A glutamate on one of the target's helices, flanked by a glutamine and leading into a loop, marks the site where this antibody Fv sits. The target is a bacterial DUF2634 domain-containing protein. Every structure and binding outcome here comes from computer prediction, not measurement.

Target: MTSINTFDLQLTPGELGQQQDLNRVDGRKNLAQAIVNRFYTRRGELTKLGHPSYGSRLYLLMGEPNNIRTRKLAELYIRECLEQESRIAEIKEIRFEPPSRDLDKRNVLLTTIILQPVGESTALNIQLAINL

Starting Fv: VH: DVQLQESGPSLVKPSQTLSLTCSVTGDSRSNRGWSWIRKFPGNRLEYMGYVLNSGLTNYNPSLKSRISITRDTSKNQYYLDLNSVTTEDTATYYCANRNLDYWGQGTLVTVSA VL: DIVLTQSPATLSVTPGNSVSLSCRASQSIDRYLHWYQQKSHESPRLLIKAASTRVSGIPSRFSGSGSGTDFTLSINSVETEDFGMYFCQQGLSDPLTFGGGTKLEIK

The two are predicted to dock like this:
Amino acid sequence: MTSINTFDLQLTPGELGQQQDLNRVDGRKNLAQAIVNRFYTRRGELTKLGHPSYGSRLYLLMGEPNNIRTRKLAELYIRECLEQESRIAEIKEIRFEPPSRDLDKRNVLLTTIILQPVGESTALNIQLAINL
Amino acid sequence: DVQLQESGPSLVKPSQTLSLTCSVTGDSRSNRGWSWIRKFPGNRLEYMGYVLNSGLTNYNPSLKSRISITRDTSKNQYYLDLNSVTTEDTATYYCANRNLDYWGQGTLVTVSA
Amino acid sequence: DIVLTQSPATLSVTPGNSVSLSCRASQSIDRYLHWYQQKSHESPRLLIKAASTRVSGIPSRFSGSGSGTDFTLSINSVETEDFGMYFCQQGLSDPLTFGGGTKLEIK
Repeated sequence: MTSINTFDLQLTPGELGQQQDLNRVDGRKNLAQAIVNRFYTRRGELTKLGHPSYGSRLYLLMGEPNNIRTRKLAELYIRECLEQESRIAEIKEIRFEPPSRDLDKRNVLLTTIILQPVGESTALNIQLAINL
Repeated sequence: DVQLQESGPSLVKPSQTLSLTCSVTGDSRSNRGWSWIRKFPGNRLEYMGYVLNSGLTNYNPSLKSRISITRDTSKNQYYLDLNSVTTEDTATYYCANRNLDYWGQGTLVTVSA
Repeated sequence: DIVLTQSPATLSVTPGNSVSLSCRASQSIDRYLHWYQQKSHESPRLLIKAASTRVSGIPSRFSGSGSGTDFTLSINSVETEDFGMYFCQQGLSDPLTFGGGTKLEIK
């Protein structure tokens, strides 16, 4: 069985257009990757490494229909996971697209997360697909 | 616009459980979790752990299995239990929000026979 | 654990003079270093987040700089209300850790 999780990292306009800002761009990419890693790690998976709380509960949604209840649970699990990340000052928005008319994508939860990193004025936009 | 207040005993005997309450008032809607921090004699601060509103916890490994942080969201209260205390656990205990920008006033807990 | 080393341990200053406080991390923490002030009998107060971002309501005489492993808190023209303890704190990885503090005292 193949679980397809697609991340579309979208940086705000202007942050990639400055060569002298490479360290800042690297820091934002590192944060986005750390967030992705938390989503794809099942909570409890790293217990033997001393990190029993690291990760997310998103895996519990596998097999659920793409309906209002599932999206509310997904938002809860996403917020729970993001709140573990001390580099985030604020979660500005968690948004889900309506279910696709395409039968191959009906059970894919297309998600946009907009958040404010600590100490930055530019929001970080993370787009991902959660296979249900 | 969030206010935190610690409460609990100021004296605990060795081997007992230290139990503290953090009461949160004001507009806490933007805060997703709550932390406990302690300050030892000599000004050393130690981050103890947090509980999220979902109930998810994360503890400093230095406290091993002695620590428990729980919540009662209906009372807007958060609890610290530290088991099997010794005199080394004498400290001022603070609660704070997850991002550590709101802190309680702190409560001194002395562990003594 | 990421260790934060603050220096000096004590800094004596005459009001009106400027000072700099150092915090050094045992490994790179990017810009995720925060500064707190704690006066006698008070709780810690966040001054600077993410190395250089002053929190709303903090006087402009406080400023922060640095990235990676070396960080500085600067206080231009120290006022009498500024005396107390100053702590740095890393916000990159759990467990969060604090520096040992710098005591700013009147000369």

That glutamate is E83. Target residues have no prefix, binder residues carry H: (heavy chain) or L: (light chain), and numbering is sequential along each chain. Each variant is built on, and compared with, the template: the best design so far.

What does H:L56V+L:L96V do? H:L56, in CDR-H2, packs against R43, S53 and Q84, while L:L96, in CDR-L3, grazes S86.

Prediction: Binding is much weaker, and no reliable pose emerges. Valine is shorter than leucine and may fall short of the target at either position.

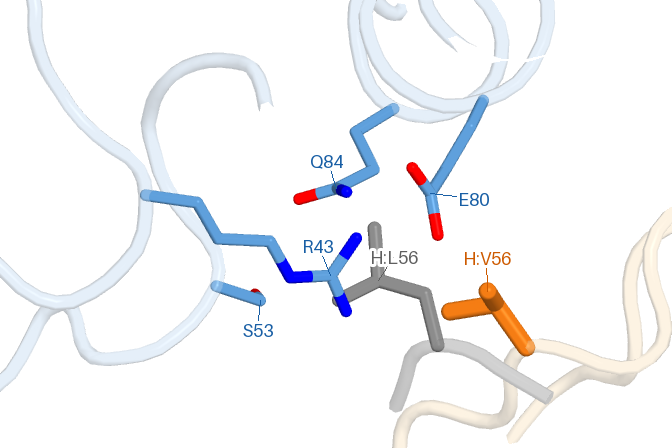
H:L56V beside R43, S53, E80 and Q84, with the old side chain gray, the new one orange and target residues blue. In every panel, a dashed line is a polar contact in that particular model; some don't hold up in repeat predictions, and the text doesn't count them.

How does H:N31S+L:G91F+L:L96F fare? H:N31, in CDR-H1, has no lasting contact. L:G91, in CDR-L3, hydrogen-bonds to S86 through its backbone, and L:L96 brushes the same serine.

Prediction: Affinity is essentially unchanged, and the template stays. L:F91 keeps the bond and packs on S86, R87 and V118, L:F96 packs on S86, and H:S31 remains idle. The added contacts bring no evident gain.

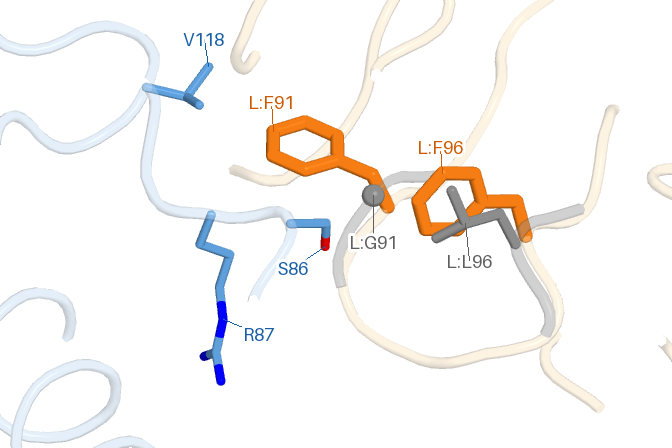
L:G91F+L:L96F with S86, R87 and V118.

What about H:L52V+H:L56F, both in CDR-H2? H:L52 rests on E83, and H:L56 on R43, S53 and Q84.

Prediction: The variant comes out behind. H:V52 still meets E83, but H:F56 trades S53 and Q84 for E80, keeping R43. The rigid ring may fit less well than leucine, despite new bonds from H:R32 to the target backbone.

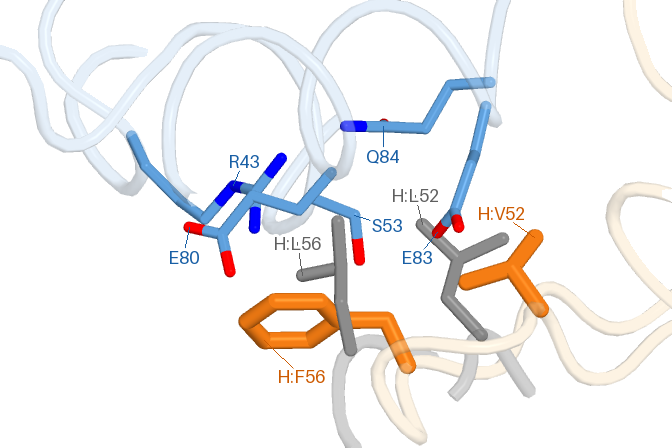
H:L56F+H:L52V with R43, S53, E80, E83 and Q84.

Where does H:L52V+L:K49A+L:G91S lead? The old residues touch E83, V118 and S86 respectively, L:K49 doing so from the framework.

Prediction: The modelled interaction gets weaker, and the pose shifts. H:V52 now lies on G63 and E64, L:A49 and L:S91 only skim L103 and N67, and H:L56 leaves Q84. Trimming two packing side chains may loosen the original placement.

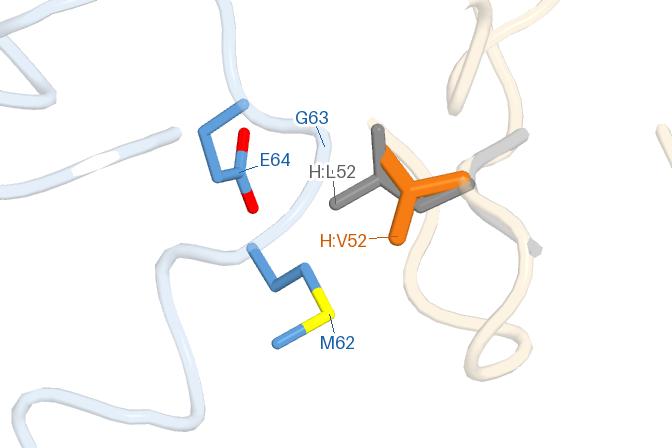
H:L52V near M62, G63 and E64, with the old binder overlaid on the variant's pose.

What follows from H:S54M+L:L92Y? H:S54, in CDR-H2, lies against E80, and L:L92, in CDR-L3, against R87.

Prediction: Binding is stronger, and this becomes the template. H:M54 reaches L76 as well as E80, plausibly covering more nonpolar helix surface. L:Y92 keeps R87 and hydrogen-bonds to N30. Either edit could be responsible.

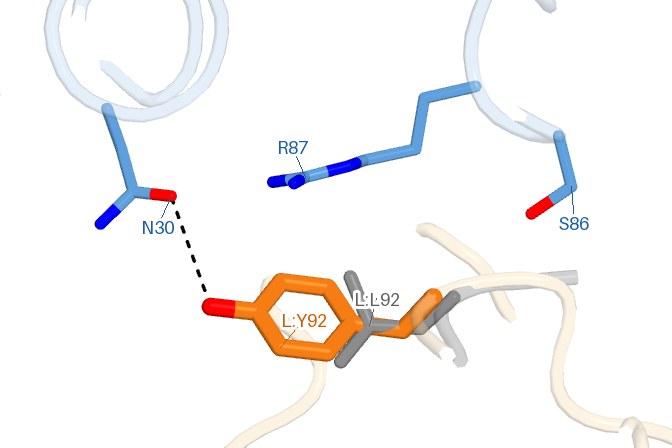
L:L92Y with N30, S86 and R87.

How about H:R32K+L:Y92L? H:R32, in CDR-H1, packs on E83 and bonds to the backbone of I88, while L:Y92 engages N30 and R87.

Prediction: Affinity falls. H:K32 preserves both contacts, but L:L92 retains only R87, and H:N58 loses touch with S53. Losing tyrosine's ring and hydroxyl is a likely cost, though lysine may contribute.

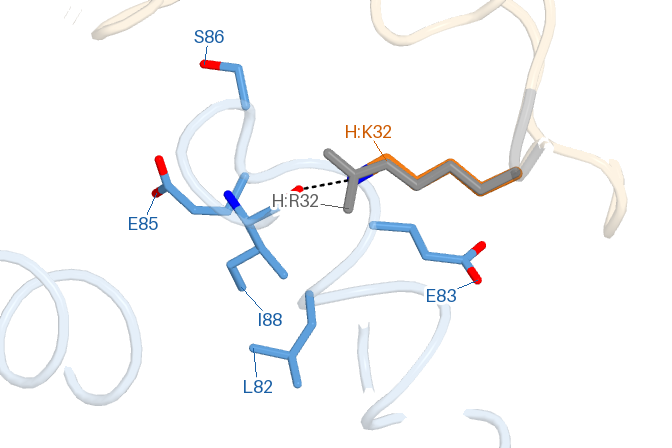
H:R32K with L82, E83, E85, S86 and I88.

What happens with H:L52Q+L:Y32H? H:L52 sits on E83, and L:Y32, in CDR-L1, on R87.

Prediction: This pair lands far behind, with no dependable pose. Glutamine may be awkward to bury against the helix, and histidine offers arginine a smaller ring to lie on.

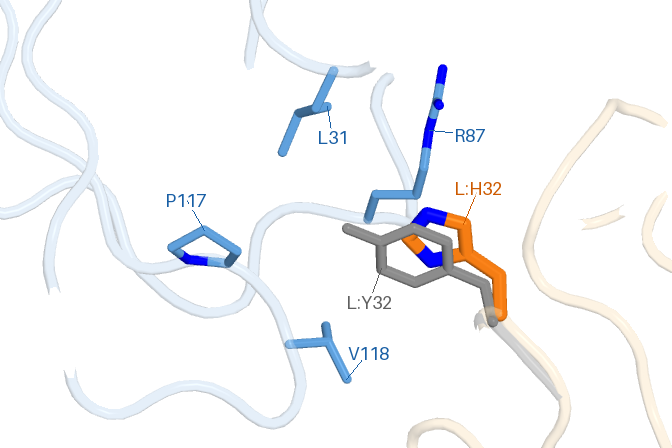
L:Y32H overlaid on the template's pose, with L31, R87, P117 and V118.

What does H:R32L+H:L52A bring? Both old residues pack on E83, and H:R32 also bonds to the I88 backbone.

Prediction: Affinity rises, and both edits are carried forward. H:L32 gives up the bond but packs on E83, I88 and I91. H:A52 still touches E83, to which the backbones of H:N53 and H:M54 now hydrogen-bond. Leucine probably suits the two isoleucines, and alanine may let CDR-H2 settle closer than leucine, valine or glutamine would.

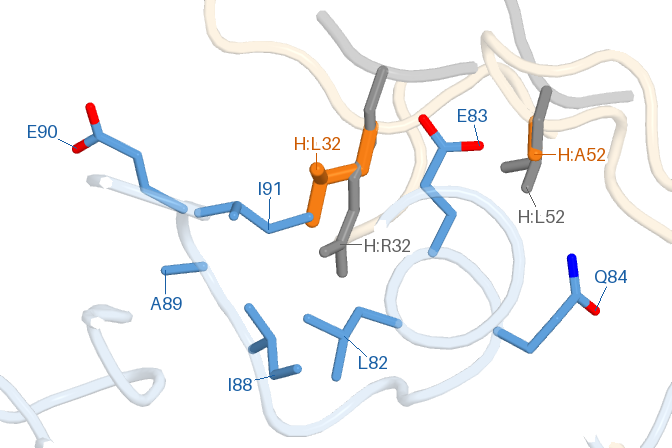
H:R32L+H:L52A with L82, E83, Q84, I88 and I91.

How does H:N99M+L:G91W compare? H:N99, in CDR-H3, hydrogen-bonds to the backbone of I88, and L:G91 uses its own backbone to bond to S86.

Prediction: Binding is far weaker, and the Fv finds no convincing placement. Methionine lacks asparagine's hydrogen-bonding amide. Phenylalanine was accommodated at L:91 earlier, but tryptophan could be too large.

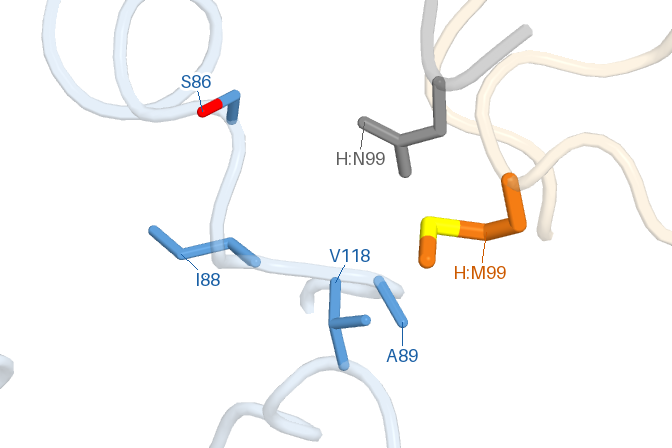
H:N99M with S86, I88, A89 and V118.

What comes of H:N53S+H:R98A? H:N53, in CDR-H2, makes a backbone bond to E83. H:R98, in CDR-H3, bonds to the backbones of E83 and Q84 and packs on S86.

Prediction: Affinity drops sharply, leaving no trustworthy pose. Serine could in principle keep a backbone bond, so suspicion falls on losing the arginine, whose positive charge suits the carbonyls at a helix end.

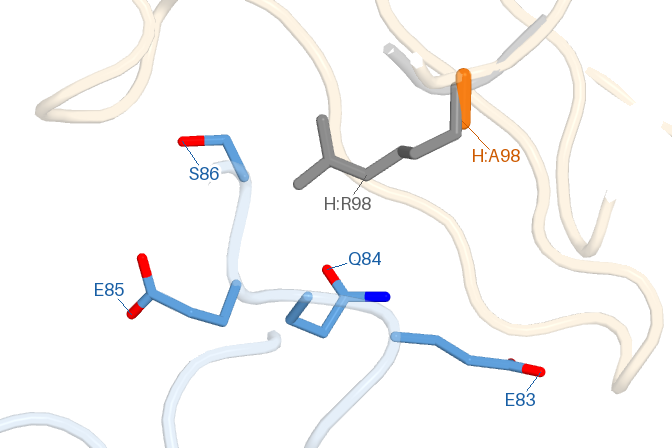
H:R98A overlaid on the template's pose, with E83, Q84, E85 and S86.

And H:T57I+H:N58Q+H:R98H? In CDR-H2, the H:T57 backbone bonds to S53 and H:N58 grazes Q84, while H:R98 holds E83, Q84 and S86.

Prediction: The modelled interaction gets much weaker, and the pose is unresolved. Histidine is shorter than arginine and mostly neutral, so it probably cannot span the same carbonyls. The other edits may also matter.

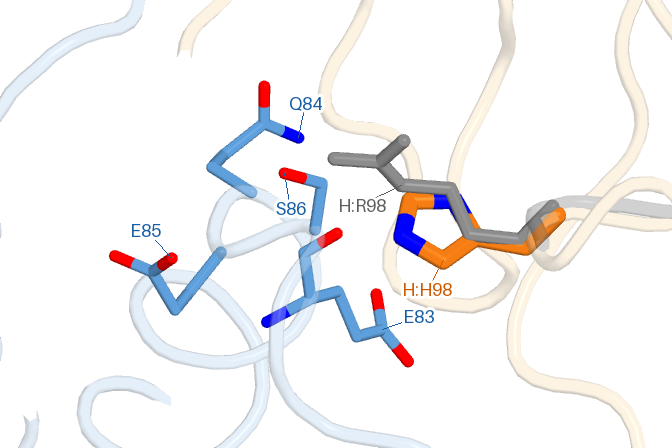
H:R98H overlaid on the template's pose, with E83, Q84, E85 and S86.

What is the effect of H:N53L+L:R31E? H:N53 has its backbone bond to E83, and L:R31, in CDR-L1, forms a salt bridge with E120.

Prediction: The variant trails by a wide margin, without a settled pose. Facing E120 with another negative charge likely turns attraction into repulsion, although the leucine's share is unknown.

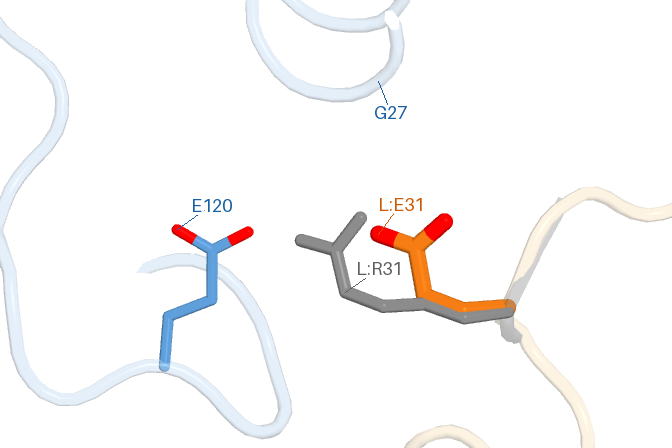
L:R31E overlaid on the template's pose, with G27 and E120.

Where does H:M54Y+L:K49V+L:S93Q stand? H:M54 lies along L76, R79, E80 and E83, with a backbone bond to E83. L:K49 packs on V118 and G119, and L:S93, in CDR-L3, brushes S86.

Prediction: Binding weakens greatly, and no credible pose appears. A stiff tyrosine may not follow the helix as methionine does, and valine lacks lysine's reach.

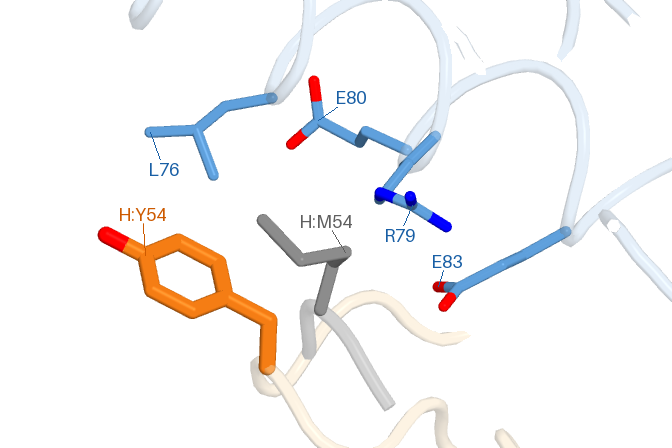
H:M54Y overlaid on the template's pose, with L76, R79, E80 and E83.

What does H:N53T+L:D94Q+L:L96F yield? H:N53 bonds to E83 through its backbone, while in CDR-L3, L:D94 and L:L96 lightly touch Q84 and S86 respectively.

Prediction: It comes out ahead and becomes the template. H:T53 keeps the bond, L:Q94 grazes S86, and L:F96 packs on it. H:R98 exchanges Q84 and S86 for backbone bonds to E85 and I88, and L:K49 leaves V118. Removing a negative charge near an acidic helix may help, as may the ring, though L:L96F was also part of an earlier variant that made no headway.

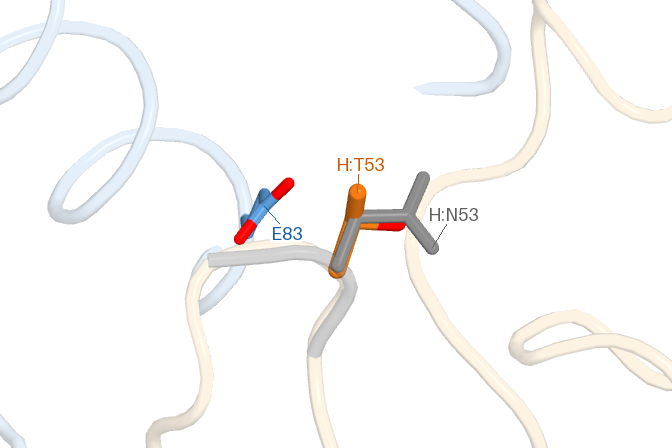
H:N53T with E83.

What about H:L32R+L:A50T? H:L32 packs on E83, I88 and I91, and L:A50, in CDR-L2, on V118.

Prediction: Affinity falls steeply, with no reliable pose. Arginine may forfeit the nonpolar packing, but earlier templates docked with it, so crowding of V118 by threonine is also plausible.

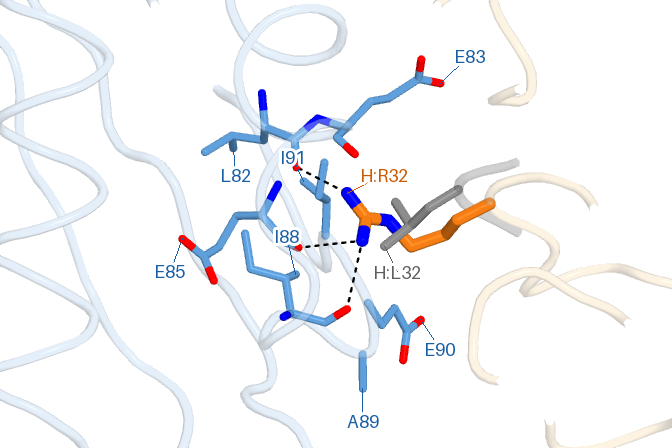
H:L32R with L82, E83, E85, I88 and I91.

The best design overall carries H:R32L+H:L52A+H:N53T+H:S54M+L:L92Y+L:D94Q+L:L96F. Its predicted binding is far stronger than the start's, and its interface is modelled with confidence.

Final Fv: VH: DVQLQESGPSLVKPSQTLSLTCSVTGDSRSNLGWSWIRKFPGNRLEYMGYVATMGLTNYNPSLKSRISITRDTSKNQYYLDLNSVTTEDTATYYCANRNLDYWGQGTLVTVSA VL: DIVLTQSPATLSVTPGNSVSLSCRASQSIDRYLHWYQQKSHESPRLLIKAASTRVSGIPSRFSGSGSGTDFTLSINSVETEDFGMYFCQQGYSQPFTFGGGTKLEIK

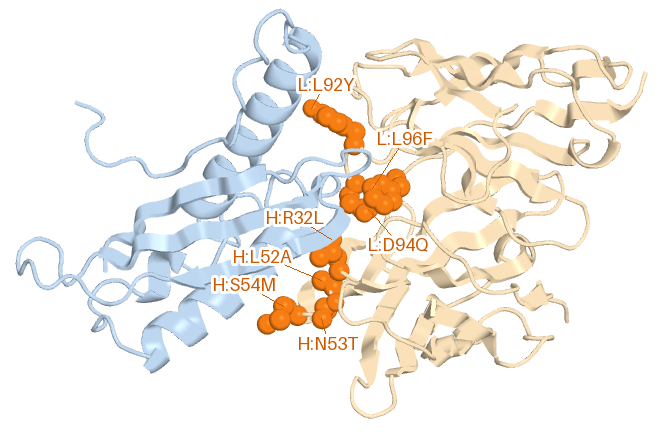
The whole final complex, with the target pale blue, the binder pale orange and the side chains that differ from the start as orange spheres.

So what does this target want? Edits always came in groups, so each preference is an inference. The predictions favor surrounding E83: a small side chain at H:52, backbone bonds from H:53 and H:54, flexible methionine at H:54 along the helix, and leucine at H:32 reaching I88 and I91. Leucine at H:56 covers R43, E80 and Q84, while H:Y50 and H:N58 hydrogen-bond to Q84. The backbone from E83 to I88 calls for hydrogen-bond donors, supplied by H:R98 and H:N99.

On the light chain, the predictions favor tyrosines at L:32 and L:92 against R87, phenylalanine at L:96 on S86, alanine at L:50 beside V118, and a positive charge at L:31 for E120. They count against replacing H:R98, putting an acid opposite E120, placing rings at H:54 or H:56, shortening L:K49, and crowding H:52 or L:50.